# Designing a minibinder against a Terasakiella DUF6626 protein

The target is a DUF6626 family protein from Terasakiella, and the sequence used here may be one domain of it. The site spans several helices and adjoining loops, with a hydrophobic patch bordered by charged side chains.

Target sequence: MTLSKEIYDLLREMETVRNTREYSNMYGRSDGYIRTCWTRNNEPTLTAYQNLQESLEAVMLDTEDFIAKHDIDDDRPYKGGIDAILQILDTITEKVRNHGNKL

Starting binder, 94 residues: KKKKKKKRTKKEQIFREMRILLFLAKGALLGEGDMGEDSAIEFFEKLLEAFEELIEESGFDDPEDLEEMEEAVEKVKELYDEFKEKMKKKKKKQ

Here is the predicted structure of the unmutated complex.
């Protein structure tokens, strides 16, 4: 399974994204981008992964703001979801670094 | 301009917060083994209260928008039901 599919499955499990159209938009691309990638057995470009990283970072900031707005207990009931997104971000950072270094 | 804050319409912000509520509910279902039953009930009740607040704030008249909000609320209730089933299995084992 490719990295982009692994990330999608995790984001779907966490309800962060509803469908492949939204996922494509997180890459900064058109609605069909990710399905086209998968059909052609291609991975998103480096720039697309950077856009996904920015999109996920924005989700985390919005989540922190929402938690504070509604005075929800910090970190205990939803920590697993936070940790999952942080792991995705680390994976994207590593992939971007490894591709950049090889070039 | 690289450093811009995200700007959203009121509608976009409401749906973004609905997605965050779903994320928090799912995270609670998947992640915590130490949360007590009373704390979990309180957490999900806070999430449902936040949804009610969002619906009232939205002022949406469009049937498609209202339907999307109702689907999100139904999803949170489904996750809460899954959580209650998980807690039942834990009690039954004892």

The binder lays its second helix across target Met14, Phe66 and Tyr78, while its third meets the loop around target Pro77. All structures and effects on binding described here are computed, not measured. Each trial edits the incumbent, the best binder so far, and is judged against it.

## Along the second helix

Trial 1 changes glycine 27 to serine. The glycine only grazes target Met14, Pro77, Tyr78 and Gly81. With this edit applied, predicted binding is enhanced, and Ser27 joins the incumbent. The serine rests against target Tyr78, probably filling a small gap, and may also steady the helix better than glycine.

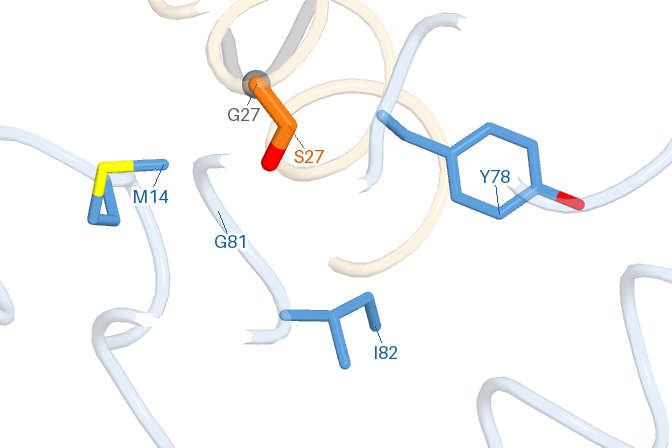
Glycine 27 to serine near target Met14, Tyr78, Gly81 and Ile82, with the old residue gray, the new one orange and the target's residues blue. Only one of the repeated predictions is pictured each time, with dashes for its possible hydrogen bonds; some don't hold up in repeat predictions, and the text doesn't count them.

Trial 2 changes phenylalanine 23 to tryptophan. The phenylalanine occupies a pocket formed by target Met14, Thr63, Gly81, Ile82 and Ile85. It would seem that the edit leaves modelled affinity about where it was, so the incumbent stands. Tryptophan loses target Met14 but keeps the other partners and hydrogen bonds to target Thr63. Contacts also shift elsewhere, and the gains and losses plausibly cancel.

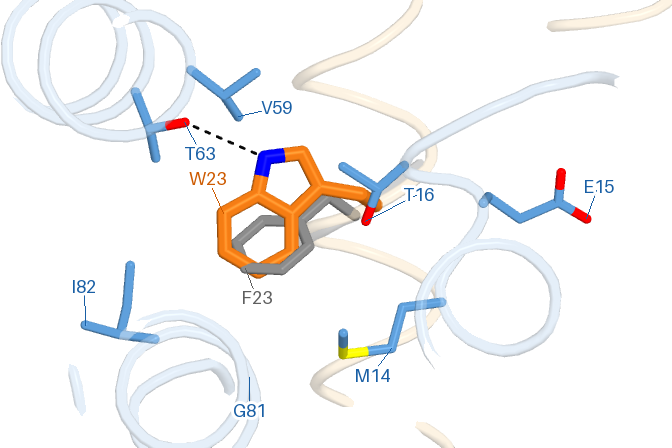
Phenylalanine 23 to tryptophan among target Met14, Thr63, Gly81 and Ile82.

Trial 3 changes leucine 21 to arginine, leucine 24 to lysine and leucine 30 to glutamine. The first touches target Phe66, the second target Phe66, Ile67 and Tyr78, and the third target Met14. Incorporating these edits is predicted to reduce affinity greatly, and they are dropped. The binder can no longer be placed reliably on the target. Burying charges against hydrophobic residues is a likely cost, though no single edit can be blamed.

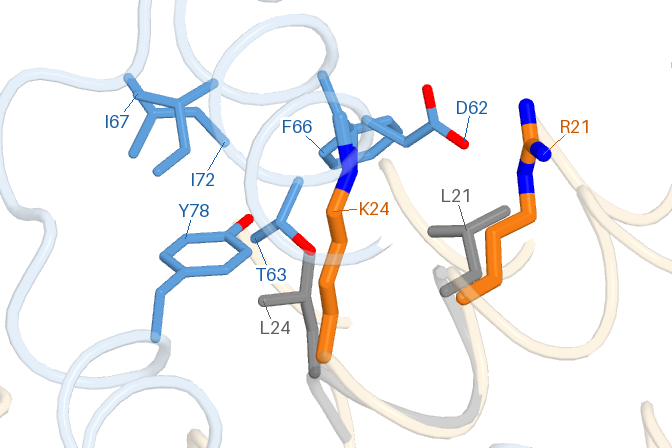
Leucine 21 to arginine and leucine 24 to lysine near target Phe66, Ile67 and Tyr78.

Trial 4 changes alanine 28, which lies against target Pro77, to tyrosine. With tyrosine in place, computed binding is reduced, so alanine stays. The ring still touches that proline and finds no new partner. The contacts do not explain the loss, although space may be tight.

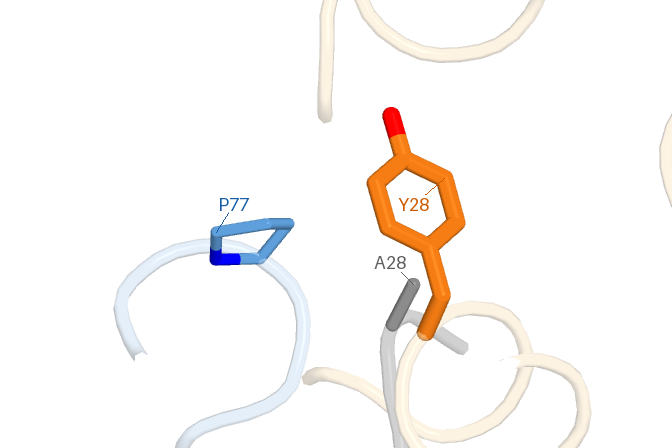
Alanine 28 to tyrosine beside target Pro77.

## Around the target helix bearing Asp62 and Phe66

Trial 5 changes alanine 50 to isoleucine in the third helix, where alanine touches target Phe66 and His70. It would seem that this leaves predicted affinity higher, and Ile50 is carried forward. Isoleucine keeps both partners and reaches target Ile72. The added hydrophobic packing apparently outweighs a lost hydrogen bond between binder Lys46 and the backbone of target Asp71.

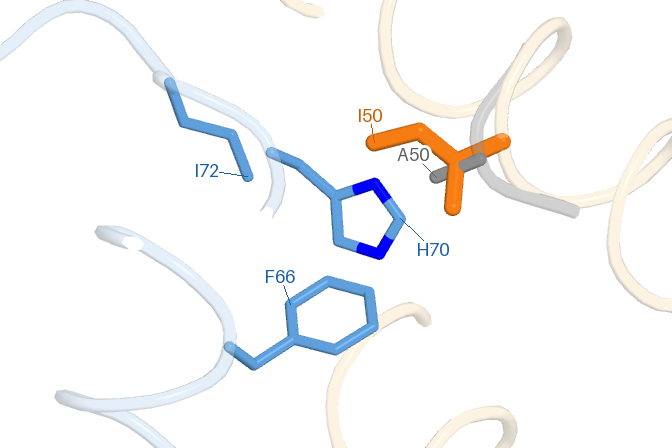
Alanine 50 to isoleucine beside target Phe66, His70 and Ile72.

Trial 6 changes lysine 1 to serine, lysine 2 to leucine and lysine 5 to arginine. None of these N-terminal lysines holds a lasting target contact. Incorporating the three is expected to boost affinity, and all enter the incumbent. Binder Arg5 forms salt bridges with target Asp62 and Asp65 and lies against target Ala58 and Leu61. Binder Leu2 also meets that leucine, while Ser1 only brushes the surface. Pairing with the acidic patch is a plausible contributor, but its share is not isolated.

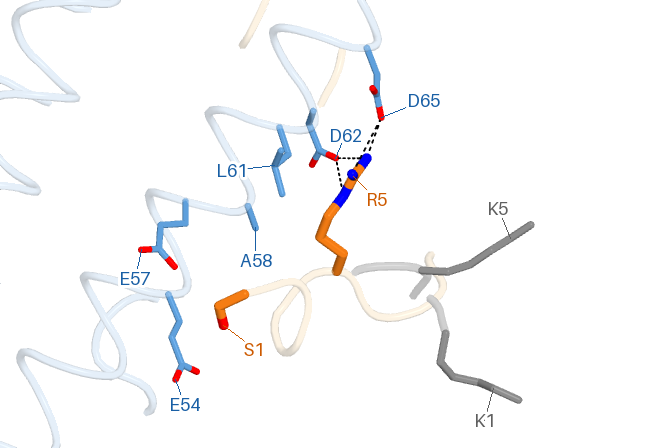
Lysine 5 to arginine and lysine 1 to serine near target Glu54, Leu61, Asp62 and Asp65, with the old binder overlaid on the new pose.

## The pocket and its surroundings

Trial 7 changes arginine 8 to glutamine, arginine 16 to valine and phenylalanine 23 to isoleucine. Both arginines form salt bridges with target Asp62, and the phenylalanine fills the pocket. With these applied, modelled binding is reduced, and the incumbent stays. Both bridges vanish, though valine still touches the aspartate, and isoleucine meets target Thr16 instead of the pocket. Lost charge pairing, lost packing or both could be responsible.

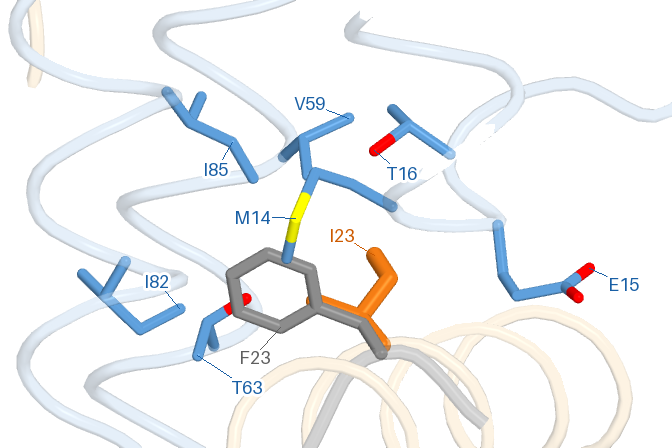
Phenylalanine 23 to isoleucine near target Met14, Thr16, Thr63 and Ile85.

Trial 8 changes lysine 26 to asparagine in the second helix, where lysine lies along target Glu13 and Met14. The edit would seem to leave computed affinity lower, so lysine is retained. Asparagine keeps only the methionine, and binder Arg19 loses target Thr16. Lysine's length, and perhaps its charge, probably suit this acidic edge better.

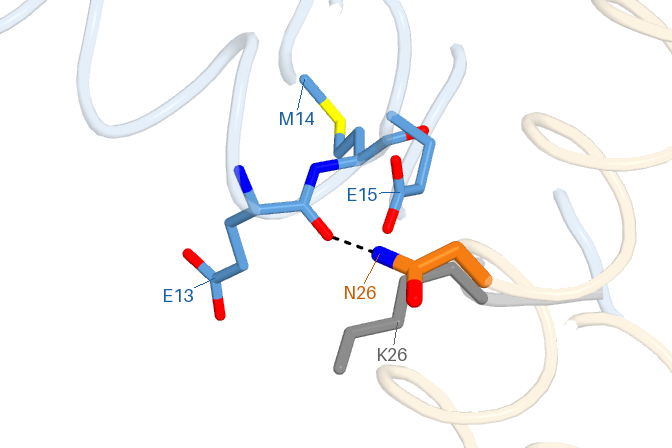
Lysine 26 to asparagine beside target Glu13, Met14 and Glu15.

Trial 9 changes phenylalanine 43 to tryptophan in the third helix, where the ring touches target Ile72, Pro77 and Tyr78. Incorporating tryptophan is predicted to reduce affinity, and it is set aside. It keeps target Pro77 and Tyr78, but both it and binder Ile50 lose target Ile72. The larger ring may disturb their shared packing.

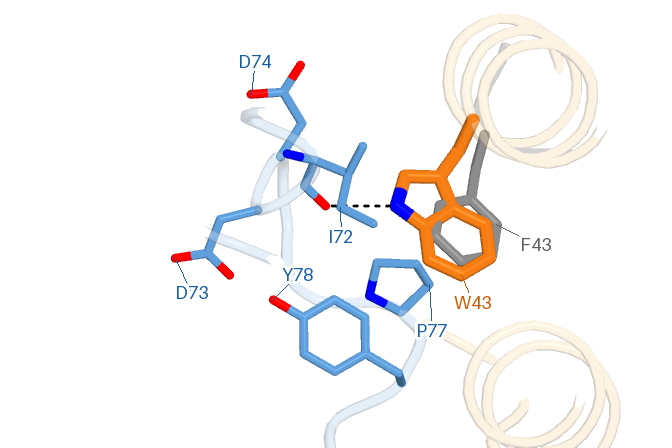
Phenylalanine 43 to tryptophan near target Ile72, Pro77 and Tyr78.

## The polar rim and the surface near target His70

Trial 10 changes lysine 4 to arginine in the first helix. The lysine hydrogen bonds to target Asn51 and touches target Glu54. With the edit applied, predicted binding is roughly maintained, and the incumbent is unchanged. Arginine gives up both contacts and merely skims target Asn25, while binder Arg16 picks up target Val59. The lysine's contacts may be worth little, or their loss may be offset.

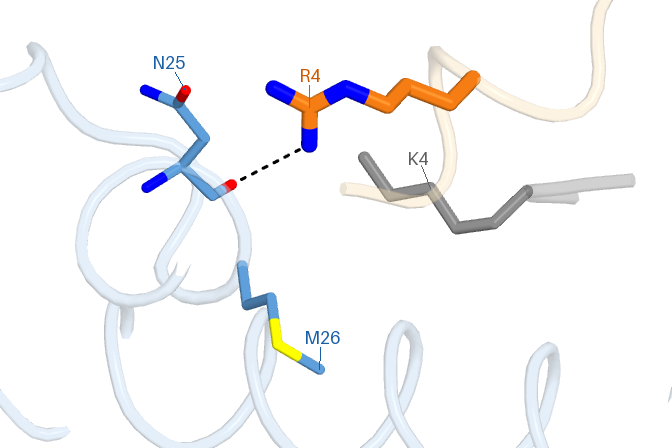
Lysine 4 to arginine near target Asn25 and Met26, with the old binder overlaid on the new pose.

Trial 11 changes glutamate 17 to arginine, alanine 28 to methionine and isoleucine 50 to proline. The glutamate touches target Phe66 and pairs with target Lys69, the alanine meets target Pro77, and the isoleucine contacts target Phe66, His70 and Ile72. It would seem that the combination leaves modelled affinity far lower, and it is discarded. Arginine and methionine keep their positions' packing, but the salt bridge goes and proline makes no lasting contact. Proline may also distort the third helix, which would fit binder Phe43 losing target Pro77, though these effects cannot be separated.

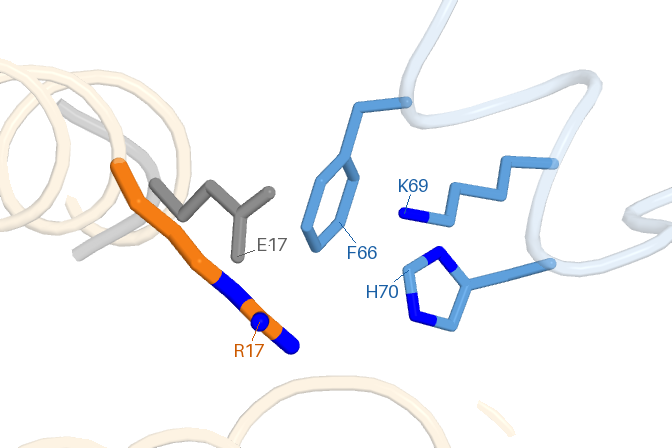
Glutamate 17 to arginine near target Phe66, Lys69 and His70.

Trial 12 changes arginine 16 to glutamine, isoleucine 50 to histidine and glutamate 68 to glutamine. The arginine pairs with target Asp62 and the fourth-helix glutamate with target Arg18, while the isoleucine sits against target Phe66, His70 and Ile72. Incorporating these edits is expected to reduce affinity sharply, so none is kept. The glutamines make only glancing contacts, and histidine retains just target His70, now with a hydrogen bond. That bond probably cannot repay the lost salt bridges and packing.

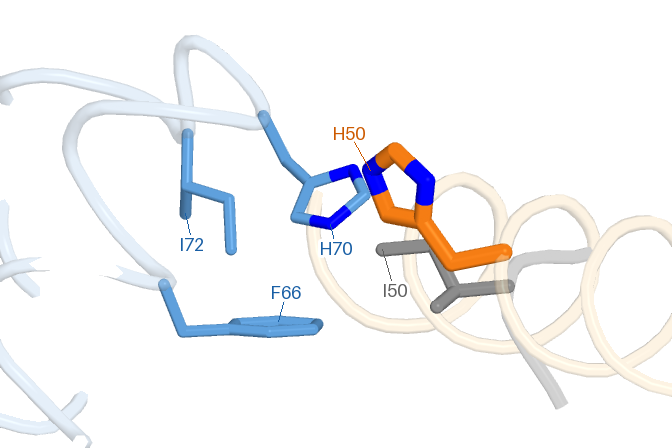
Isoleucine 50 to histidine beside target Phe66, His70 and Ile72.

## The loop around target Pro77

Trial 13 changes methionine 35 to isoleucine, glycine 36 to proline and glutamate 70 to aspartate. The first two lie in a loop and the third in the fourth helix; only methionine has a steady partner, target Pro77. With these applied, computed binding is enhanced, and all three pass into the incumbent. Isoleucine touches target Arg76 and Pro77, the new proline also meets target Arg76, and binder Ala28 gains a backbone-to-backbone hydrogen bond with target Pro77. The aspartate stays unengaged. A stiffer, better-seated loop may be the reason, though the gain belongs to the group.

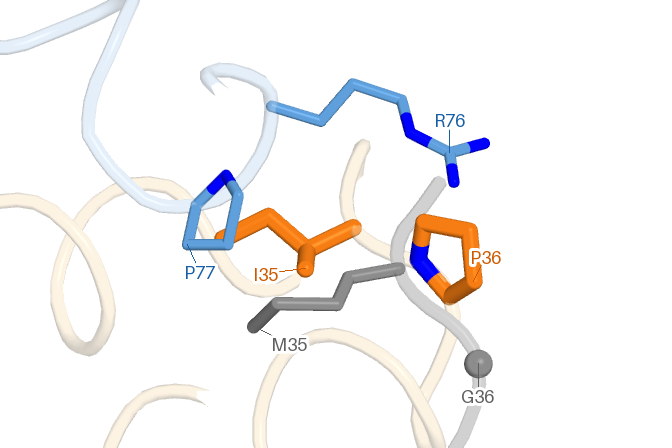
Methionine 35 to isoleucine and glycine 36 to proline beside target Arg76 and Pro77.

## The charged edges and the pocket

Trial 14 changes serine 1 to tryptophan, arginine 5 to glutamate and leucine 30 to glutamate. The serine grazes target Glu54, the arginine touches target Leu61 and bridges target Asp62 and Asp65, and the leucine now rests on target Glu13. The set would seem to leave predicted affinity lower, and it is dropped. Binder Trp1 and Glu5 find no stable partner, and binder Glu30 sits close to target Glu13. Negative charge probably suits these acidic surfaces poorly.

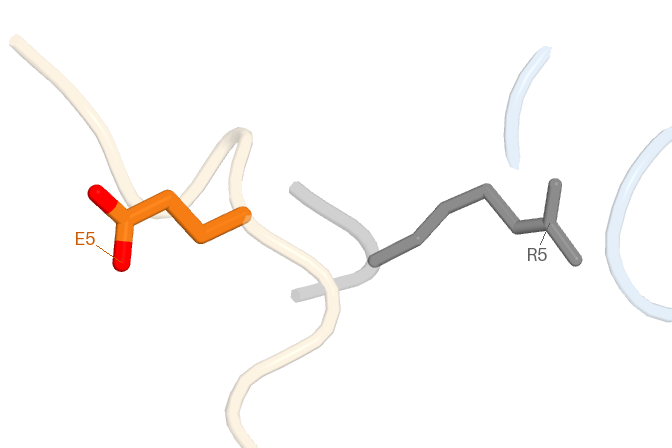
Arginine 5 to glutamate, with the old binder overlaid on the new pose and no target residue near enough to draw.

Trial 15 changes arginine 19 to glutamate, phenylalanine 23 to tyrosine and glutamate 68 to lysine. The arginine pairs with target Glu22 while lying against target Arg18, which binder Glu68 bridges; the phenylalanine holds the pocket. Incorporating these edits reduces modelled affinity, so the incumbent stands. Binder Glu19 pairs with target Arg18 but approaches target Glu22, trading one repulsion for another. Binder Lys68 puts positive charge beside target Arg18, and tyrosine loses target Thr63. Either could contribute to the decline.

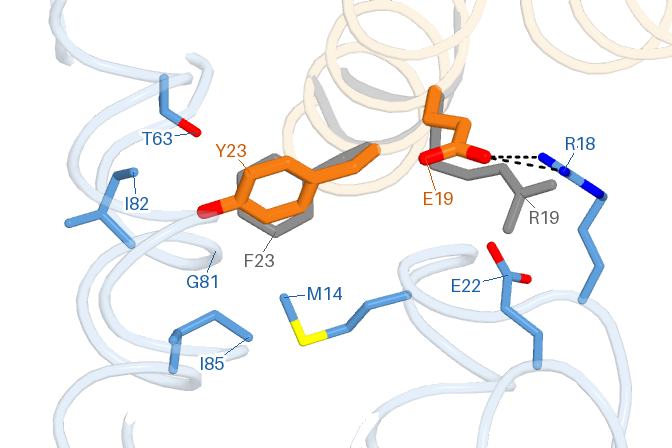
Phenylalanine 23 to tyrosine and arginine 19 to glutamate near target Met14, Arg18, Glu22 and Thr63.

Trial 16 changes phenylalanine 23 to leucine, replacing the ring that contacts target Met14, Thr63, Gly81, Ile82 and Ile85. With leucine in place, predicted binding is reduced, and phenylalanine stays. Leucine reaches only target Met14 and Ile85, and binder Arg5 loses target Leu61 and Asp62. Since tryptophan is tolerated, the pocket seems to need a large side chain as well as a hydrophobic one.

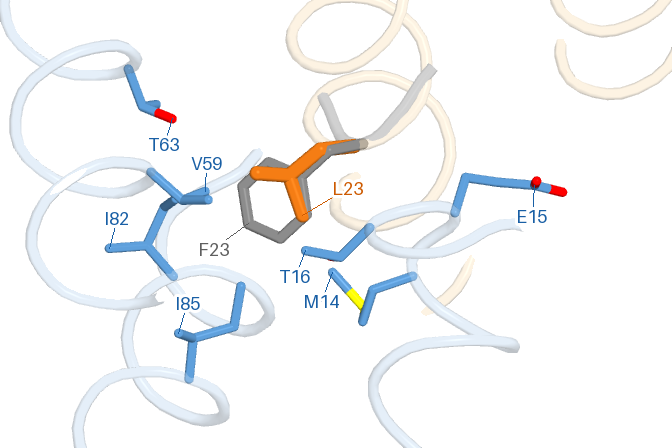
Phenylalanine 23 to leucine among target Met14, Thr63, Ile82 and Ile85.

## What the interface asks of a binder

The best design is the incumbent from trial 13, which also carries the edits of trials 1, 5 and 6. It is predicted to bind far better than the starting binder, with a confidently modelled interface.

Final sequence: SLKKRKKRTKKEQIFREMRILLFLAKSALLGEGDIPEDSAIEFFEKLLEIFEELIEESGFDDPEDLEEMDEAVEKVKELYDEFKEKMKKKKKKQ

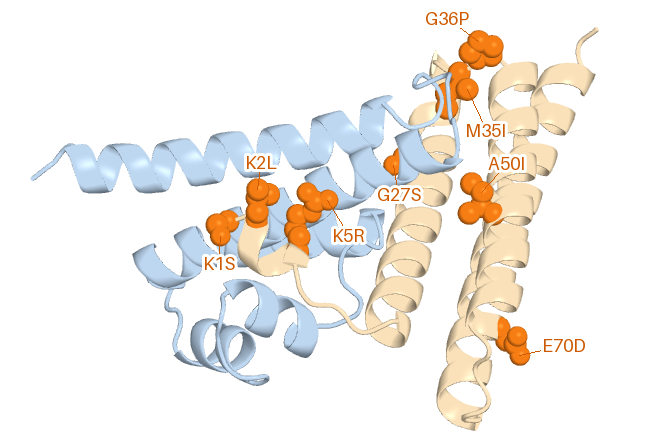
The whole final complex, with the target pale blue, the binder pale orange and side chains that differ from the start as orange spheres.

The predictions favor a hydrophobic center: a large aromatic at binder position 23, leucines at 21 and 24 over target Phe66, phenylalanine at 43 and isoleucine at 50. Near target Pro77 and Tyr78 they favor small residues, binder Ser27 and Ala28, with Ile35 and Pro36 in the adjoining loop supported as part of a group.

Around that center they favor complementary charge, mostly on the evidence of combined edits. Binder Arg5, Arg8 and Arg16 face target Asp62, binder Glu17 faces target Lys69, binder Glu68 faces target Arg18, and binder Lys26 reaches along target Glu13 to Glu15.

They argue against charging the hydrophobic face, shrinking binder position 23 or 26, and putting tyrosine at 28 or tryptophan at 43. Combinations that remove salt bridges, add like-charge pairs or place proline at 50 are also disfavored.